The target was subunit IIB of a PTS lactose transporter from Lacticaseibacillus: MSQKTIIACCASSMITSKIVAEKILQLAKDHMIEAPKIIQCKFDEVHDKLQGEKVDCIIPTSPFPLEIDCSIKVILGTPLITGTNEIQTLDDVLVMLKS

The starting design was a 65-residue minibinder: MSEEEKELEKLAEIFKELAKEYYEKNGADWESDPFWDDVLEKLFKQAGIEPKAYVLEFLQKKLLQ

In silico complex, binder last:
Amino acid sequence: MSQKTIIACCASSMITSKIVAEKILQLAKDHMIEAPKIIQCKFDEVHDKLQGEKVDCIIPTSPFPLEIDCSIKVILGTPLITGTNEIQTLDDVLVMLKS
Amino acid sequence: MSEEEKELEKLAEIFKELAKEYYEKNGADWESDPFWDDVLEKLFKQAGIEPKAYVLEFLQKKLLQ
Repeated sequence: MSQKTIIACCASSMITSKIVAEKILQLAKDHMIEAPKIIQCKFDEVHDKLQGEKVDCIIPTSPFPLEIDCSIKVILGTPLITGTNEIQTLDDVLVMLKS
Repeated sequence: MSEEEKELEKLAEIFKELAKEYYEKNGADWESDPFWDDVLEKLFKQAGIEPKAYVLEFLQKKLLQ
């Protein structure tokens, strides 16, 4: 089973992306899944990060304005910050981690 | 009250002030996506601590009460 690579990104501050990264790592640990590689960056750095390595999923902490290759899964991570609909979002991330 | 609980209560007071300021400036609250990015950035910067999920979860609980 290959390790997943995830971009956790936010518009400006890296604060919300760091919390998302923490929750993803804890989710993987709780389900005995190999910890994913997490790249934390701002929205304007995402294209550069995509050129540097294969990315399985992008999880923005707010609605993501950039165009990306449609083959890369995008899961909106705002629920992990607000707490609203967080369980469904964690389930979506878990499905991606197991794929 | 434990020392950790006292620190979390201090953070909650800062959070409330920042949320009030955000509302006064923008007319929006925690239901808006930009609220959390702005308010949490200011909170952790002002408090001089690293962002942590357990702090966020405590703040979310305080909003419900």

The binder's second and third helices, and the loop between them, lay against a target helix bearing I15, T16, K18, I19, E22 and K23. Around it were the target's A11–S13 and T61–P63 loops and the stretch from T78 to E86. All structures and changes in binding described here came from computation, with nothing measured at the bench. Each round altered the template, meaning the best design up to that point.

The first round made D33P/Q60R. Binder D33 had rested on target P63, while Q60 hydrogen-bonded to the backbone of target I81 and T82. Predicted binding was improved, and this became the template. P33 settled against target S62 and T78. R60 kept the bond to I81 and formed a salt bridge with target E86, despite lying near the positive K23, which now paired with binder E57. The new charge pairs may have helped, though proline's share could not be separated.

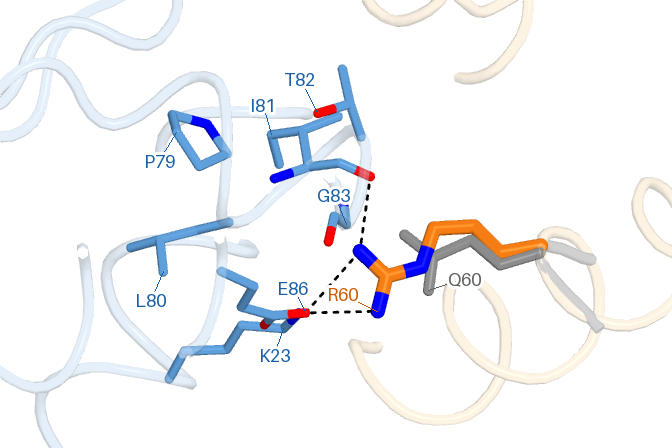
Q60R near target K23, I81, T82 and E86, with the old side chain gray, the new one orange and target residues blue. Only one of the repeated predictions is pictured each time, with dashes for its possible hydrogen bonds; a bond that most other predictions lack is treated as absent in the text.

Next came P51L/R60M. The binder's loop proline had nestled against target I15, K18 and I19, and R60 had paired with E86. Predicted binding was sharply reduced, and no reliable pose emerged. Methionine cannot form a salt bridge, and leucine may have loosened the loop.

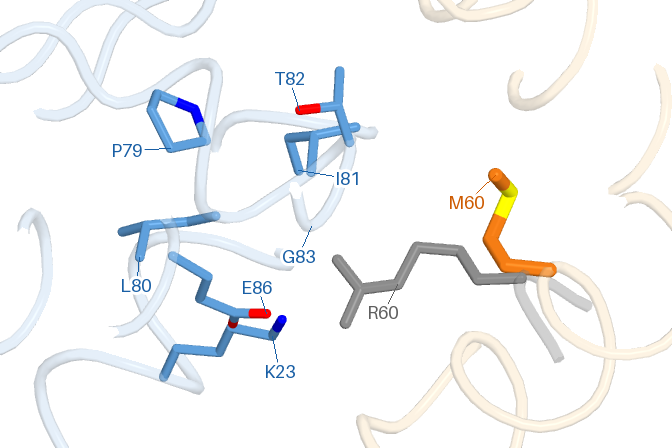
R60M overlaid on the template's pose, near target I81, T82 and E86.

F44Y/L56D changed binder residues that packed against target I15 (F44) and against I19 and I81 (L56). The pair was predicted to destabilize the complex greatly, leaving its arrangement uncertain. Burying aspartate between isoleucines was a likely cost, since a charge there gives up water without gaining a partner.

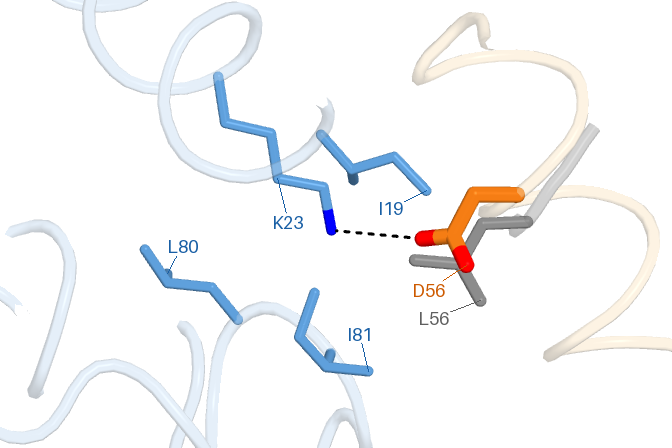
L56D beside target I19, L80 and I81.

In E41D/L56E, the same leucine was replaced along with binder E41, which lay on target S13 and I15. Predicted binding fell steeply, with no dependable pose. Glutamate is longer than aspartate but probably just as unsuited to that hydrophobic patch.

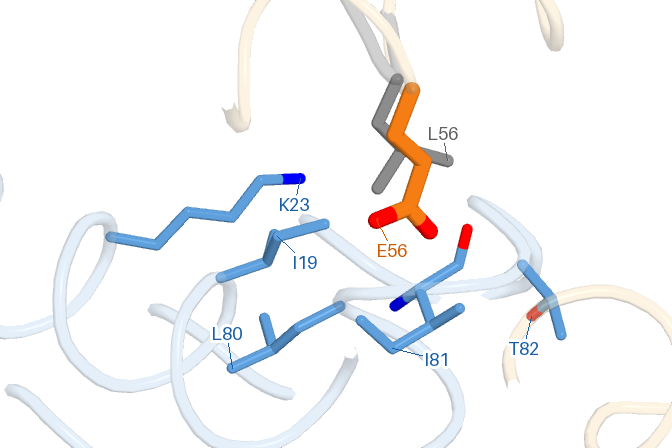
L56E overlaid on the template's pose, beside target I19 and I81.

The fifth round, W36Y/R60Y, replaced the tryptophan resting on target I81 and the arginine paired with E86. It was predicted to diminish binding severely, and the binder could not be placed with confidence. The smaller, more polar ring at 36 may have covered I81 less well, and tyrosine at 60 offered no positive charge.

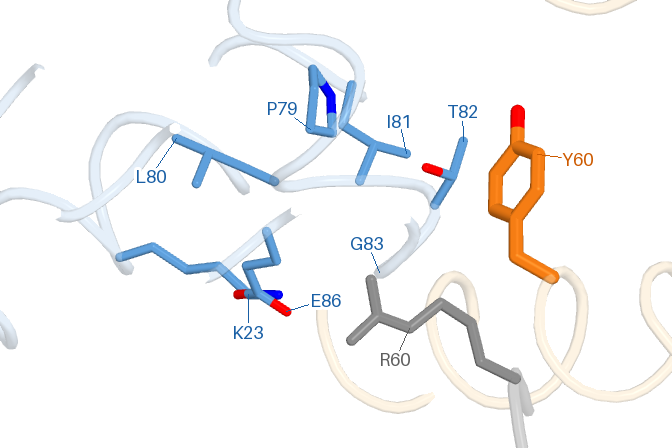
R60Y near target I81, T82 and E86.

E50H/A53H followed. Binder E50 had formed a salt bridge with target K18, while A53 sat against target E22 and K23 and hydrogen-bonded to E22 through its backbone. Predicted binding was much reduced, with no clear docking. Losing the acid and crowding the alanine's space were both plausible causes.

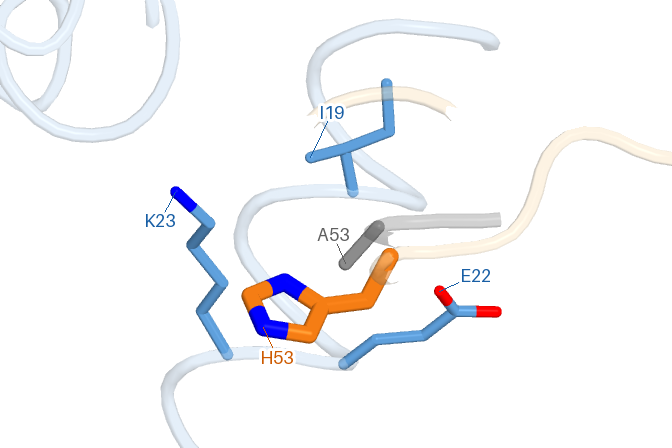
A53H beside target I19, E22 and K23.

P33Q/K52W/E57Y altered the proline on target S62 and T78, a lysine that grazed I19 and E22, and the glutamate paired with K23. A large destabilization was predicted, and the pose was unresolved. Loss of the K23 salt bridge may have contributed.

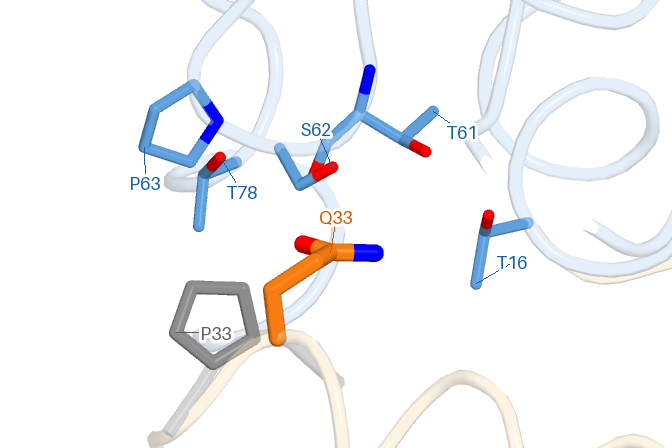
P33Q overlaid on the template's pose, near target S62, P63 and T78.

D37G/L40V/E57N changed an aspartate hydrogen-bonded to target T16, a leucine brushing I15, T16 and I19, and again the partner of K23. Predicted binding dropped heavily, without a trustworthy pose. Both acids were gone, and glycine and valine may also have weakened the binder's second helix.

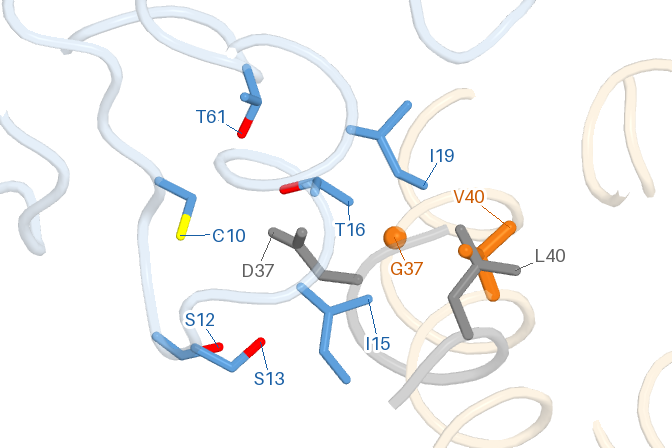
D37G and L40V near target S12, S13, I15, T16 and I19.

Round nine tried D37E/K52N/A53V at the residues that touched target T16, grazed I19 and E22, and sat against E22 and K23, respectively. Predicted binding was reduced. E37 reached the backbone of target A11 and hydrogen-bonded to S12, while N52 and V53 kept their predecessors' contacts. Those contacts did not explain the decline, although branched valine may have fitted poorly at the start of its helix.

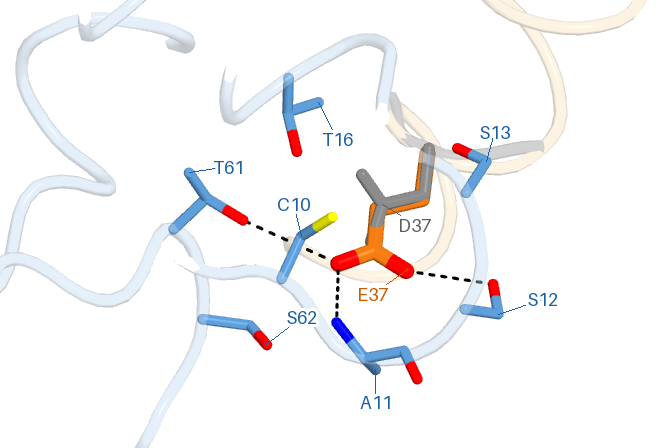
D37E near target A11, S12, S13 and T16.

F44L/A53R replaced the ring on target I15 and the alanine against E22 and K23. This was predicted to diminish binding greatly, and no convincing complex formed in the model. Arginine might in principle pair with E22, but its bulk probably did not suit so close an approach.

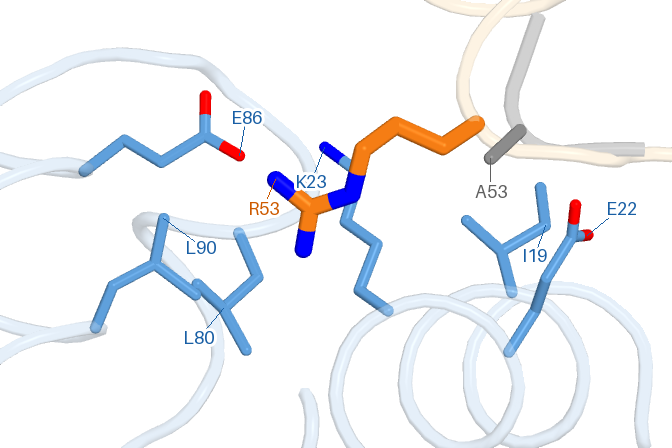
A53R overlaid on the template's pose, near target I19, E22 and K23.

D37E/F44A/E57D revisited the binder's contacts with target T16, I15 and K23, in that order. The combination was predicted to boost binding and became the template. E37 hydrogen-bonded to the backbone of target A11, S12 and S13, and binder E41 gained a bond to S13. D57 kept the K23 salt bridge, A44 only skimmed I15, and binder P51 lost contact with K18. Glutamate's extra reach plausibly let it accept bonds from the loop's backbone amides. Yet D37E had also appeared in round nine, so the accompanying substitutions mattered.

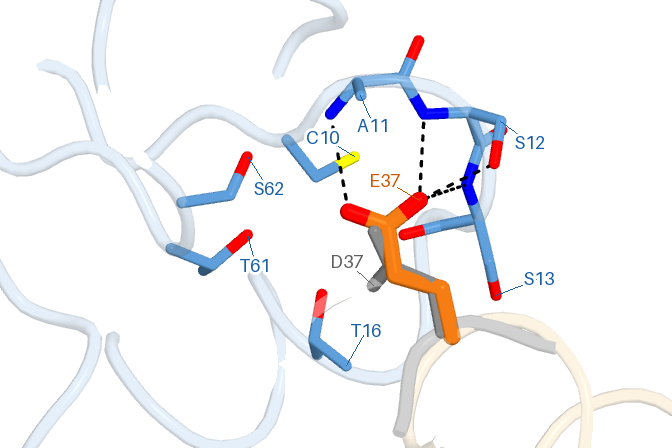
D37E beside target A11, S12, S13 and T16.

L40I/A53Q/L56W altered residues packed on target I15, on E22 and K23, and on I19 and I81, respectively. Predicted binding was far weaker, and the pose was in doubt. Tryptophan is hydrophobic, but it and glutamine may have overfilled closely packed positions.

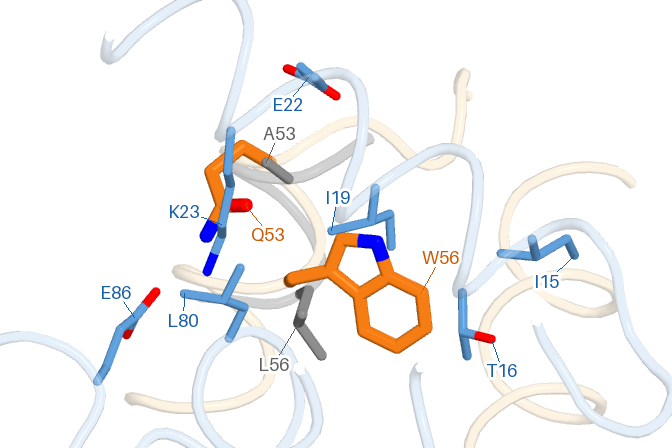
L56W and A53Q overlaid on the template's pose, near target I19, E22 and K23.

E37D/R60Q restored the starting residues in place of the glutamate on the target's A11–S13 loop and the arginine paired with E86. The reversion was predicted to destabilize the complex. D37 bonded to target T16 instead of the loop backbone, and Q60 retained only its bond to I81, although binder W36 regained contact with T82. This supported the value of E37 and R60 jointly, without ranking them.

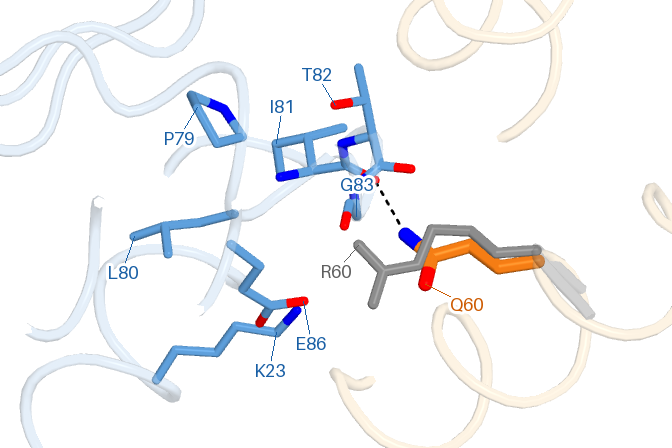
R60Q near target I81, T82, G83 and E86.

K16L/Y23E lay in the binder's first helix, where neither old residue steadily touched the target. Predicted binding was improved, and the variant was adopted as the template. The new residues made no lasting contact either, but binder W30 now rested on target T82. Any effect was presumably indirect, perhaps through the packing of the binder's own helices.

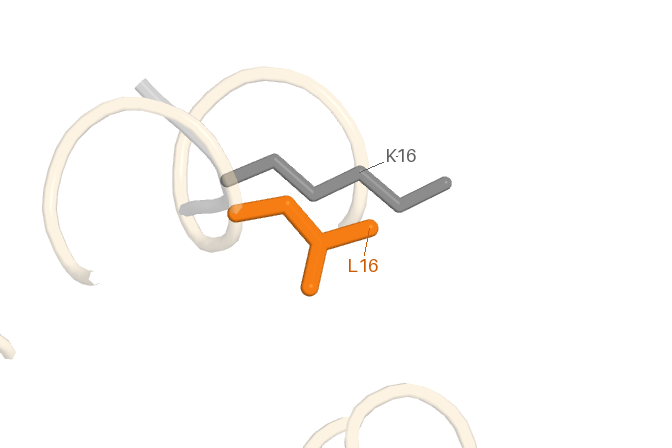
Binder K16L, with no target residue close enough to be drawn.

E37R/A44L replaced the glutamate bonded to target S12 and S13 and the alanine skimming I15. Predicted binding declined drastically, with no credible pose. Arginine donates hydrogen bonds, so it probably could not serve a loop that had been donating them to glutamate.

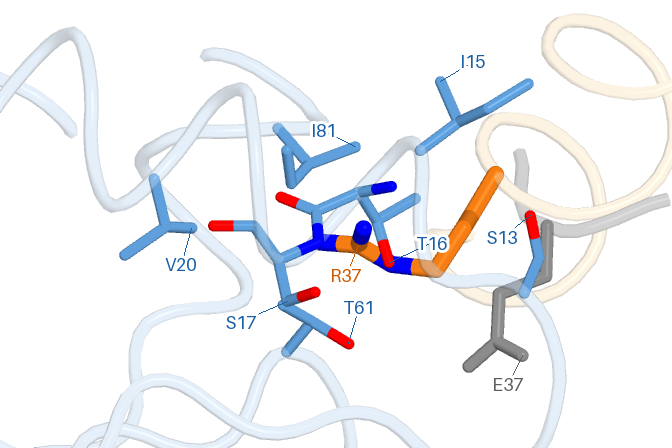
E37R overlaid on the template's pose, near target S13, I15 and T16.

W30P/E50D/L64R changed the tryptophan on target T82, the glutamate paired with K18, and a leucine with no steady target contact. These were predicted to destabilize the complex badly, leaving the binder's position unclear. Proline removed a broad packing surface, and the shorter aspartate may have struggled to reach K18.

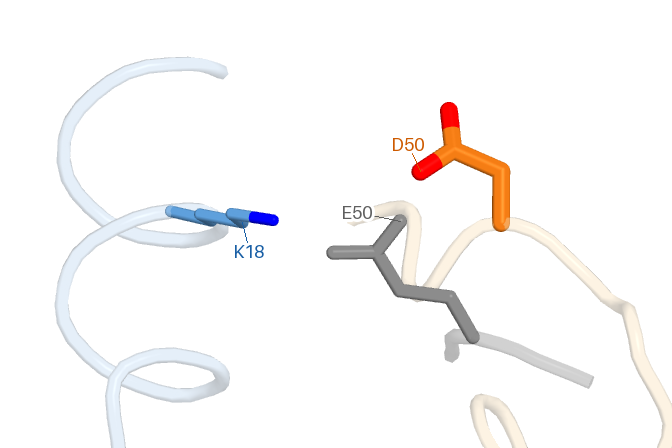
E50D overlaid on the template's pose, near target K18.

E50K/A53E/R60Q altered the binder residues facing target K18, E22 and E86, respectively. Predicted binding was greatly reduced, and no pose could be trusted. In the template's arrangement, K50 and E53 would each have met a like charge, while Q60 would have lacked the salt bridge.

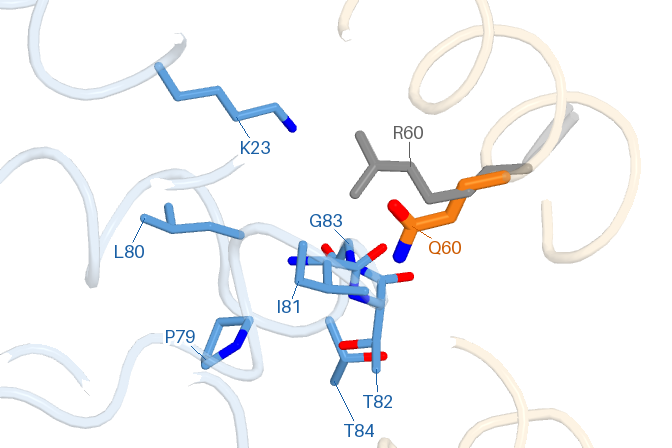
R60Q overlaid on the template's pose, near target K23, I81 and T82.

The best design was the template from round fourteen, carrying K16L/Y23E/D33P/D37E/F44A/E57D/Q60R. Its modelled interface was confident, and its predicted binding was much improved over the start.

Its sequence was: MSEEEKELEKLAEIFLELAKEYEEKNGADWESPPFWEDVLEKLAKQAGIEPKAYVLDFLRKKLLQ

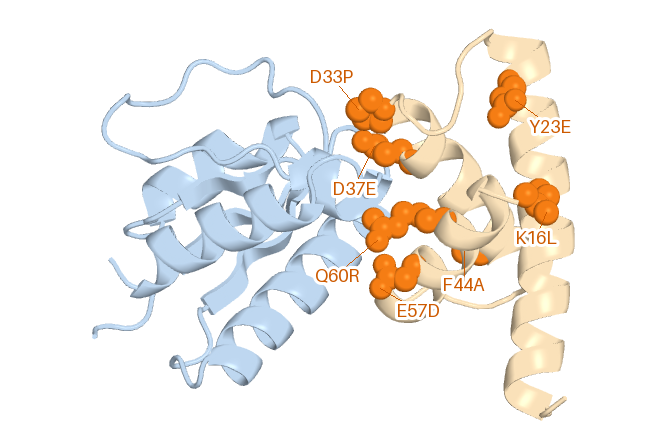
The final complex, with the target pale blue, the binder pale orange and side chains that differ from the start shown as orange spheres.

Since substitutions always came in groups, the lessons for single positions remain inferences. The predictions favored a hydrophobic center, with binder L56 on target I19 and I81, W36 on I81, and L40 and P51 on I15. At the edges, W30 lay on target T82 and P33 on S62 and T78. Binder position 53 did best as alanine, and position 44 did not need a large ring.

Around that center, the predictions favored glutamate at binder 37 for the target's S12–S13 backbone, with E41 bonding to S13. They also favored glutamate at 50 for target K18, an acid at 57 for K23, and arginine at 60 for E86 and the I81 backbone. They disfavored designs that put charge or great bulk at 56, enlarged 53, or removed or reversed those surrounding charges.